Engineer: The binder covers a patch of strands, loops and short helices on a peptidyl-prolyl cis-trans isomerase from a flowering plant.

The target sequence is: MTSSSSRSSSGGEKVTASHILIKHQGSRRKASWKDPEGHVISNTTKDAAVSQLKSLREDIVSGKAKFEDVAATHSDCSSAKRGGDLGPFGKGQMQKPFEEATYALKVGEISDIVETDSGVHIIKRTA

The starting design, an 80-residue minibinder, is: QEEEEMEREMEQLMRVMDNEDTLTEGGAERWMEELLQKYGPRALEEMRRMLRRYRRQLRNSPAYRRMRRLYRRYRRRLRQ

Folding the sequences together gives this model.
Amino acid sequence: MTSSSSRSSSGGEKVTASHILIKHQGSRRKASWKDPEGHVISNTTKDAAVSQLKSLREDIVSGKAKFEDVAATHSDCSSAKRGGDLGPFGKGQMQKPFEEATYALKVGEISDIVETDSGVHIIKRTA
Amino acid sequence: QEEEEMEREMEQLMRVMDNEDTLTEGGAERWMEELLQKYGPRALEEMRRMLRRYRRQLRNSPAYRRMRRLYRRYRRRLRQ
């Protein structure tokens, strides 16, 4: 009857997160559901993508917009159709900068800009 | 109870295949192997059931086609 049970999990710890991805001309895949030919993405600098995502992040954290609505409208990831929801995942499954940023978040917290080979992200940890 | 958990995890695998922009290289295959280790042949049965359920809605999607190819690959391996 000790209170030391918090580390007795037999499986690896998973996190659950949503994200918003803005692709740019440096992204490893320069196409998305909203830009299938990649014309906009191929003409978007990384700096422009970061600036756009910072503005969207400010709208979210100020309460002007909901994360899920912004994701559905603006994210270049197919998860946009689910409000940015990626569902639960464990270590070793996502790109390393994405994984590290997500595990560093508290539940409910939204990350700063995270850069991966896919583009620039903000991440909301939901569990 | 075990069946519900397996169904949820299999649905997550389909989401993972649809989210190529966040996966590591080979991540979908690694995820499939983890499910087979955990649930054995029942994971393949659930994968088949899910492919049947979503065939009409998603049959032309790249994620559906990848999942179908993985199902066939691992079904063959299970039969040896």
């Amino acid at each position: 009857m000790t209170s030391s049970s918090s580390r007795s999990s037999s499986g690896g710890e998973k996190v659950t997160a949503s994200h918003i991805l803005i692709k740019h001309q440096g992204s490893r895949r320069k196409a998305s559901w909203k830009d299938p030919e990649g014309h906009v993405i191929s003409n978007t600098t990384k700096d422009a993508a970061v600036s756009q995502l910072k503005s969207l992040r400010e709208d979210i954290v100020s309460g002007k917009a909901k994360f899920e609505d912004v994701a559905a409208t603006h994210s270049d990831c197919s998860s946009a159709k689910r409000g940015g929801d990626l569902g639960p995942f464990g270590k070793g499954q996502m790109q390393k900068p994405f994984e590290e940023a997500t595990y560093a978040l508290k539940v409910g917290e939204i990350s700063d800009i995270v850069e991966t080979d896919s583009g620039v992200h903000i991440i909301k940890r939901t569990a | 109870q075990e069946e519900e958990e397996m169904e949820r995890e299999m649905e997550q695998l389909m989401r993972v295949m649809d989210n190529e922009d966040t996966l590591t290289e080979g991540g979908a295959e690694r995820w499939m192997e983890e499910l087979l280790q955990k649930y054995g042949p029942r994971a393949l049965e659930e994968m088949r059931r899910m492919l049947r359920r979503y065939r009409r809605q998603l049959r032309n999607s790249p994620a559906y086609r990848r999942m179908r190819r993985l199902y066939r690959r691992y079904r063959r391996r299970l039969r040896q």

How do they meet?

Analyst: The binder's first helix runs past the target's Arg82, Leu86 and Pro88. The following loop sets binder Asp21 beside target Lys23 and Arg29, and binder Thr22 against target Leu86, Met94 and Phe98. The second helix rests Trp31 on the target's Phe89 and Gln93. All structures here are computed, so every effect on binding is a prediction, not a measurement.

Engineer: What does E34Q, in the binder's second helix, do?

Analyst: It is predicted to be tolerated, with no real change. Glu34 only grazes the target's Gln93, whereas the glutamine hydrogen-bonds to it, and binder Glu9 gains a salt bridge to target Lys14. These bring no net benefit, so the starting design remains the current lead.

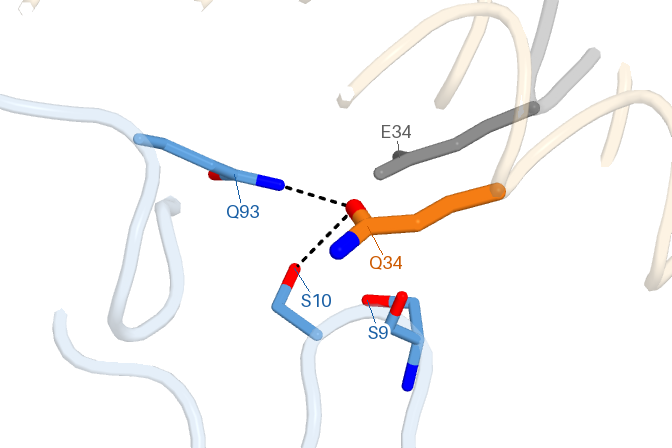
E34Q is shown with target Ser9, Ser10 and Gln93, with the old side chain gray, the new one orange and target residues blue. Each close-up shows one of several predicted models, with close polar atoms joined by dashes; the text counts only contacts that most of the models share.

Engineer: And T24G, in the binder's loop?

Analyst: Computed binding goes up, making this the current lead. Thr24 leans on target Gln93 and Met94. Glycine gives up those side-chain contacts but keeps the backbone hydrogen bond to Gln93. Binder Val16 now reaches Met94, while binder Asp18 and Asn19 lose contacts with target Arg82 and Leu86, respectively. Glycine's small size and flexibility may let the loop settle more comfortably.

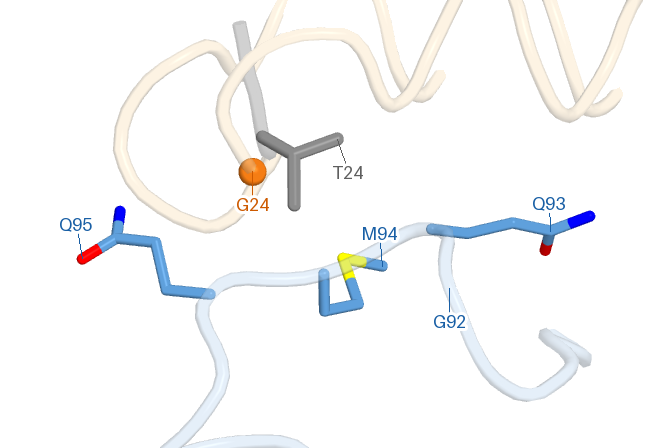
T24G is shown beside target Gly92, Gln93, Met94 and Gln95.

Engineer: What about L23E in the loop, together with E34D?

Analyst: That variant scores below the current lead. Position 23 keeps its backbone hydrogen bond to target Arg28. But Glu34, which in the current lead hydrogen-bonds to target Gln93, becomes a shorter aspartate that hardly reaches it, and binder Val16 leaves target Met94. Either swap could be responsible.

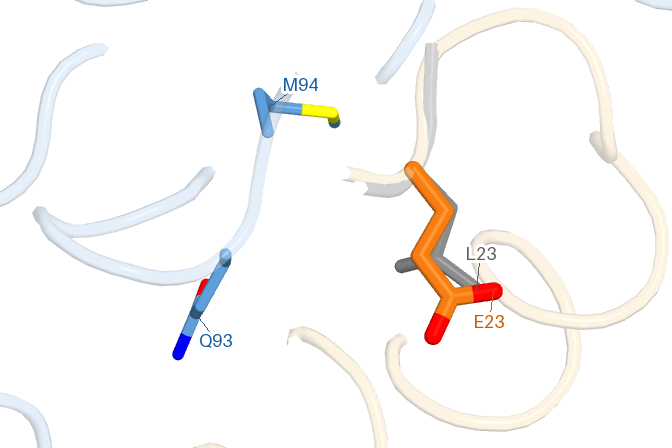
L23E is shown with target Gln93 and Met94.

Engineer: How do the loop swaps E20F and L23V fare?

Analyst: The modelled interaction gets weaker. Phe20 keeps the backbone bond to target Arg28 and lies against Arg29, but Val23 loses leucine's backbone bond to Arg28. Valine branches close to the backbone and might distort the loop, though the two effects can't be separated. A new salt bridge from binder Asp18 to target Lys81 doesn't make up the difference.

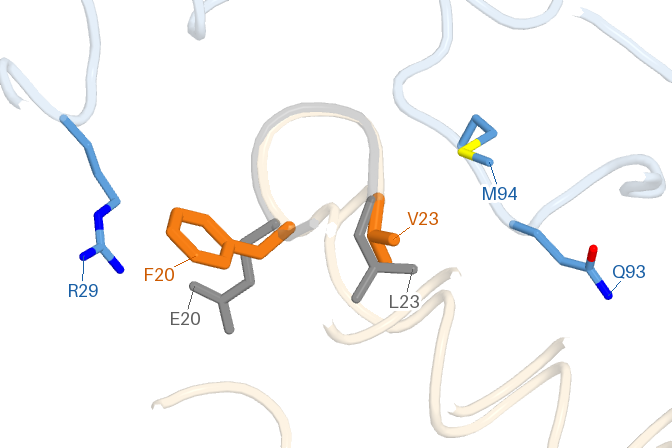
E20F and L23V are shown near target Arg29, Gln93 and Met94.

Engineer: Suppose G24N is combined with E34R?

Analyst: The result is a poorer predicted binder. Asn24 touches target Gln93 and Met94 much as threonine does, while Arg34 loses the hydrogen bond to Gln93. Contacts shift along the first helix too, where binder Gln12 trades the backbone of target Leu86 and Pro88 for Lys14. This fits a preference for glycine at 24, although Arg34 may contribute.

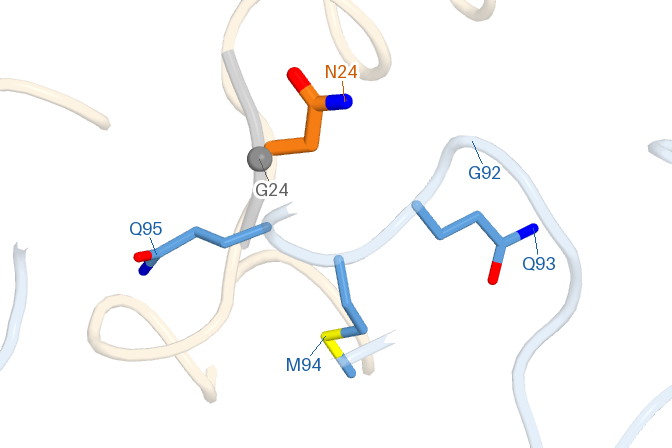
G24N is shown against target Gly92, Gln93, Met94 and Gln95.

Engineer: What happens with L23S plus G27Y, in the second helix?

Analyst: The pair is predicted to be severely damaging. No reliable bound arrangement emerges, so there are no new contacts to read. In the current lead, Leu23 bonds through its backbone to target Arg28, and Gly27 skims target Gly92 and Gln93. A tyrosine ring may not fit there, but the serine could also matter.

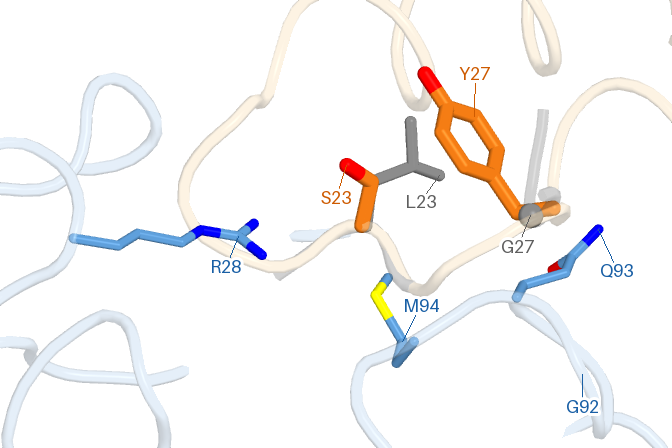
L23S and G27Y are shown with target Arg28, Gly92, Gln93 and Met94.

Engineer: And L23E paired with E34Q?

Analyst: Computed binding goes down. The hydrogen bonds from position 23 to target Arg28 and from 34 to Gln93 both survive, yet binder Val16 again leaves target Met94. Since E34Q alone is tolerated in the starting design, and both L23E variants lose that contact, glutamate at 23 is the likelier cause.

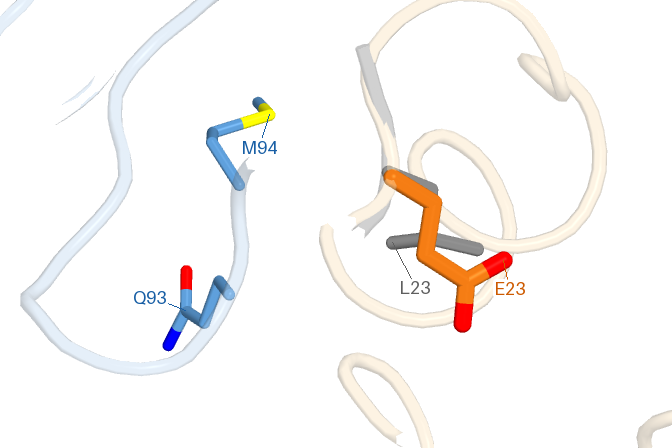
L23E is shown next to target Gln93 and Met94.

Engineer: How about N19V, in the first helix, with G27S?

Analyst: This scores far below the current lead, and its placement on the target is too uncertain to interpret. Asn19 sits loosely by target His19, Cys77, Ser78, Ser79 and Leu86. Valine removes a polar group from that largely polar site, while serine adds bulk near target Gly92 and Gln93. Either could disrupt the fit.

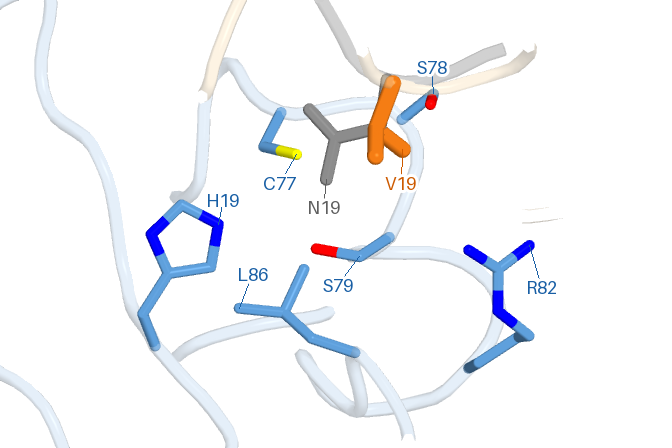
N19V is shown among target His19, Cys77, Ser78, Ser79, Arg82 and Leu86.

Engineer: What does G27A do by itself?

Analyst: It is predicted to be damaging. The added methyl group meets target Gln93, but binder Val16, Arg30 and Trp31 lose their contacts with target Met94, Gly92 and Phe89, respectively. Alanine usually suits a helix better than glycine, but here it seems to wedge the surfaces apart. Crowding would also fit the larger losses in the serine and tyrosine variants.

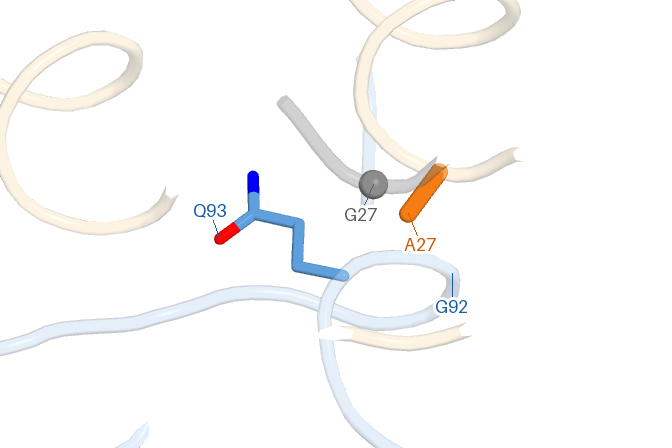
G27A is shown beside target Gly92 and Gln93.

Engineer: What about R15E in the first helix with D21W in the loop?

Analyst: The modelled interaction gets much weaker, with no dependable complex. Arg15 lies against target Arg82, so glutamate might look like relief from repulsion. Asp21, however, forms salt bridges with target Lys23 and Arg29, which a bulky, neutral tryptophan cannot replace. I suspect that loss, though the pairing leaves it unproven.

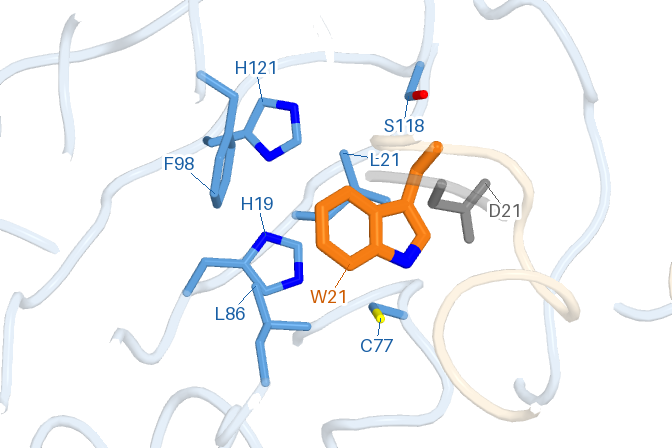
D21W is shown with target His19, Leu21, Cys77, Leu86, Phe98, Ser118 and His121.

Engineer: And E9G, in the first helix, with R30K in the second?

Analyst: Computed binding stays about level, and the current lead is unchanged. Gly9 loses the salt bridge to target Lys14, while Lys30 rests on target Gly92 just as arginine does. Binder Asn19 and Glu20 gain contacts with target Leu86 and Arg29, respectively, which may offset the loss.

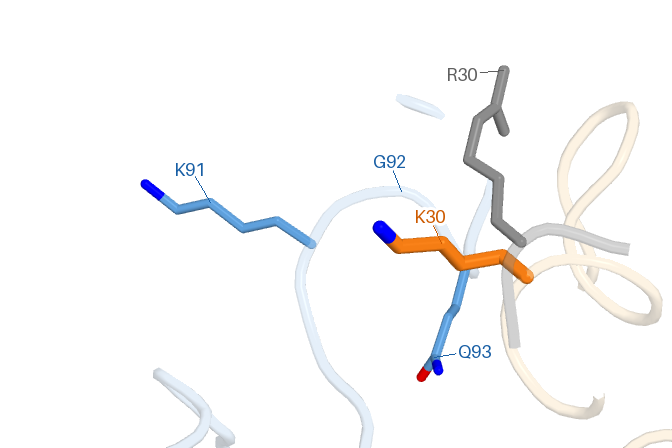
R30K is shown near target Lys91, Gly92 and Gln93.

Engineer: What comes of the loop swap T22P alongside E34R?

Analyst: It is a far poorer predicted binder, with no trustworthy docking. Thr22 nestles against target Leu86, Met94 and Phe98 and forms a backbone hydrogen bond with Gln95. Proline lacks an amide hydrogen and restricts the backbone, so it plausibly upsets this arrangement. Arg34 also removes the glutamate that bonds to target Gln93, so proline can't take all the blame.

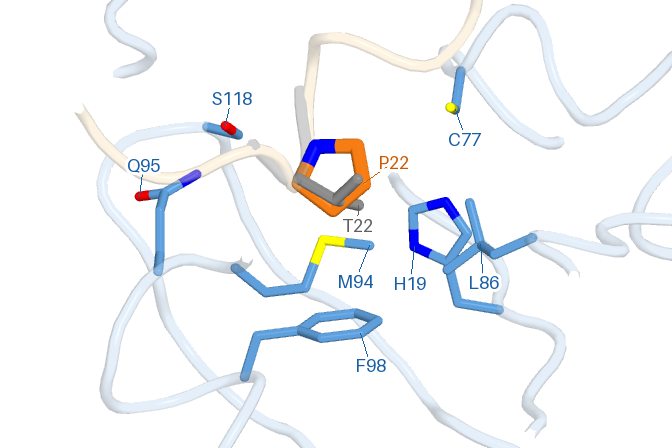
T22P is shown amid target His19, Cys77, Leu86, Met94, Gln95, Phe98 and Ser118.

Engineer: How does E34D do with R77L, in the fourth helix?

Analyst: The pair is predicted to be advantageous, and both swaps enter the current lead. Asp34 only brushes target Gln93, where glutamate makes a hydrogen bond, and neither Arg77 nor Leu77 has a lasting contact with the target. The contacts don't explain this gain.

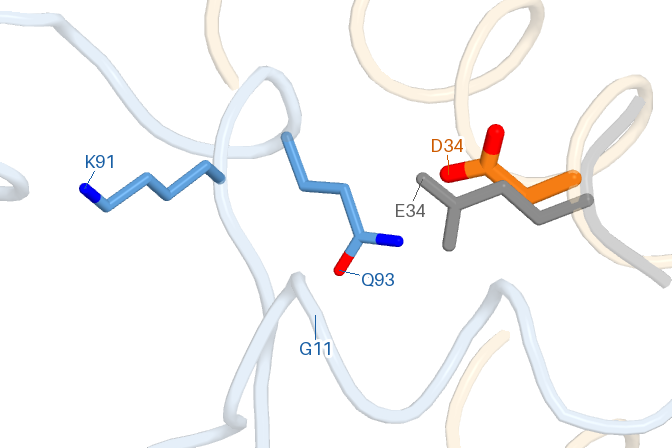
E34D is shown with target Gly11, Lys91 and Gln93.

Engineer: What about E9L alone?

Analyst: It scores below the current lead. Leucine loses the salt bridge to target Lys14. Binder Gln12 also lets go of the backbone of target Leu86 and Pro88, and binder Arg15 leaves target Arg82, although binder Asp18 gains salt bridges to Lys81 and Arg82. Because the Gly9 variant is tolerated without the Lys14 bridge, the wider shift along the helix seems the better explanation.

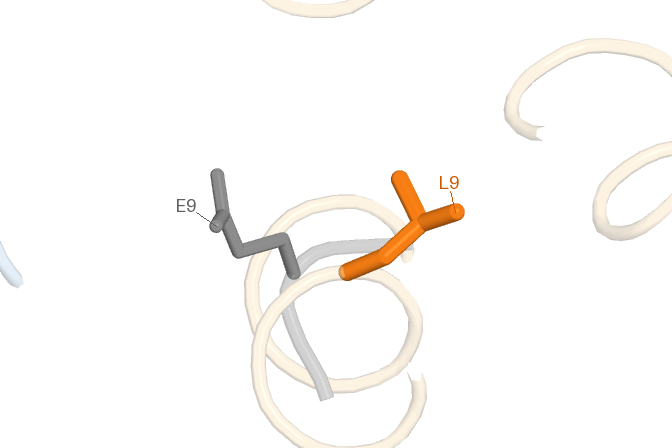
E9L is shown with the old binder laid onto the new pose and no target residue close enough to draw.

Engineer: And the neighboring swaps N19D and E20R?

Analyst: The modelled interaction gets stronger, and this becomes the current lead. Where Asn19 makes only glancing contacts, Asp19 sits against target Cys77, hydrogen-bonds to Ser78 and forms a salt bridge with Arg82. Arg20 keeps the backbone bond to target Arg28 but replaces a salt bridge to Arg29 with contact between two positive side chains. The chemistry points to Asp19, though no variant isolates it.

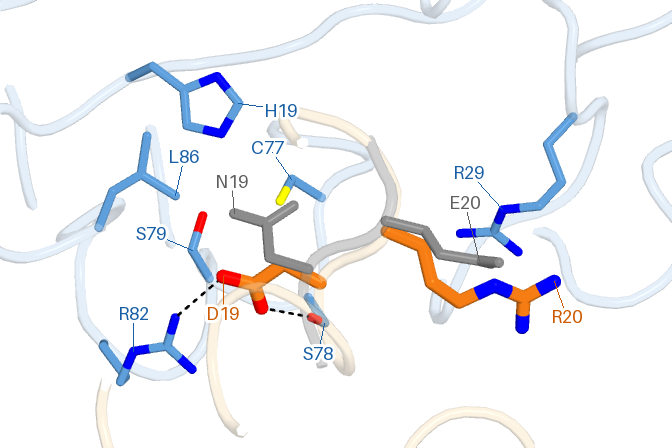
N19D and E20R are shown with target His19, Arg29, Cys77, Ser78, Ser79, Arg82 and Leu86.

Engineer: What do D18M, in the first helix, and R20Q do together?

Analyst: They give a better predicted binder, and the current lead takes both. Met18, like aspartate, scarcely meets target Ser78. Gln20 loses the backbone bond to target Arg28 but still lies along Arg29, now without an opposing positive charge. Relieved repulsion is a plausible reason, although methionine, which favors helices, may help too.

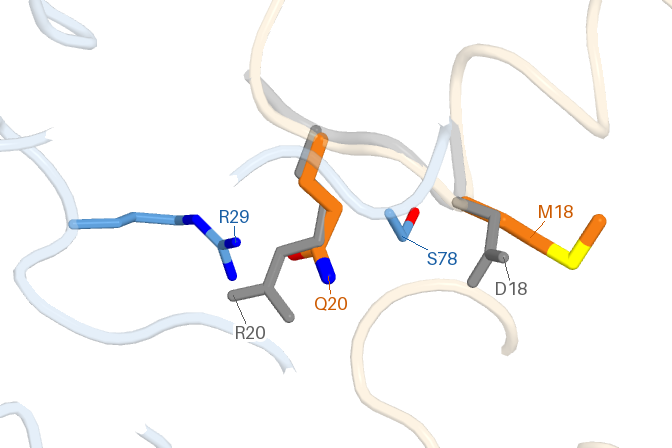
R20Q and D18M are shown beside target Arg29 and Ser78.

Engineer: What does D21L do?

Analyst: Computed binding goes down sharply, and no credible complex remains. Asp21 touches target Leu21, bonds through its backbone to Ser118 and pairs with Lys23 and Arg29. Leucine is similar in shape but cannot balance those positive charges. This single swap supports the suspicion that losing aspartate also hurts the tryptophan variant.

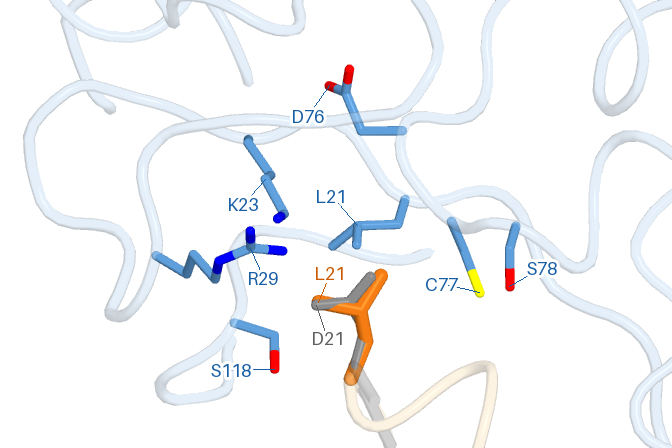
D21L is shown among target Leu21, Lys23, Arg29, Asp76, Cys77, Ser78 and Ser118.

Engineer: Which design is best overall?

Analyst: The one carrying D18M, N19D, E20Q, T24G, E34D and R77L relative to the start. It is a far better predicted binder, with a confidently modelled interface in which Asp34 does hydrogen-bond to target Gln93.

Its sequence is: QEEEEMEREMEQLMRVMMDQDTLGEGGAERWMEDLLQKYGPRALEEMRRMLRRYRRQLRNSPAYRRMRRLYRRYRRLLRQ

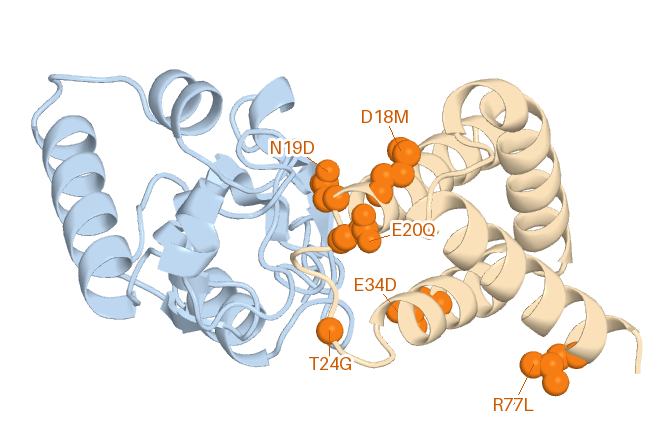
The whole final complex is shown with the target pale blue, the binder pale orange and side chains that differ from the start as orange spheres.

Engineer: So what does this target want from a binder?

Analyst: The predictions favor a close-fitting loop with well-placed negative charges. Aspartate at binder position 21, facing target Lys23 and Arg29, has the clearest support, and aspartate at 19 appears to suit target Ser78 and Arg82. They also favor keeping Thr22 against the target's hydrophobic Leu86, Met94 and Phe98, leucine at 23, and glycine at 24 and 27, beside the target loop containing Gln93. Neutral glutamine appears to suit position 20.

Binder Gln12, Val16 and Trp31 hold the flanks in the model, though none is swapped, and position 30 appears to accept arginine or lysine. The predictions argue against hydrophobic replacements at 21, any side chain at 27 and leucine at 9, and less certainly against proline at 22, glutamate at 23 and arginine at 34.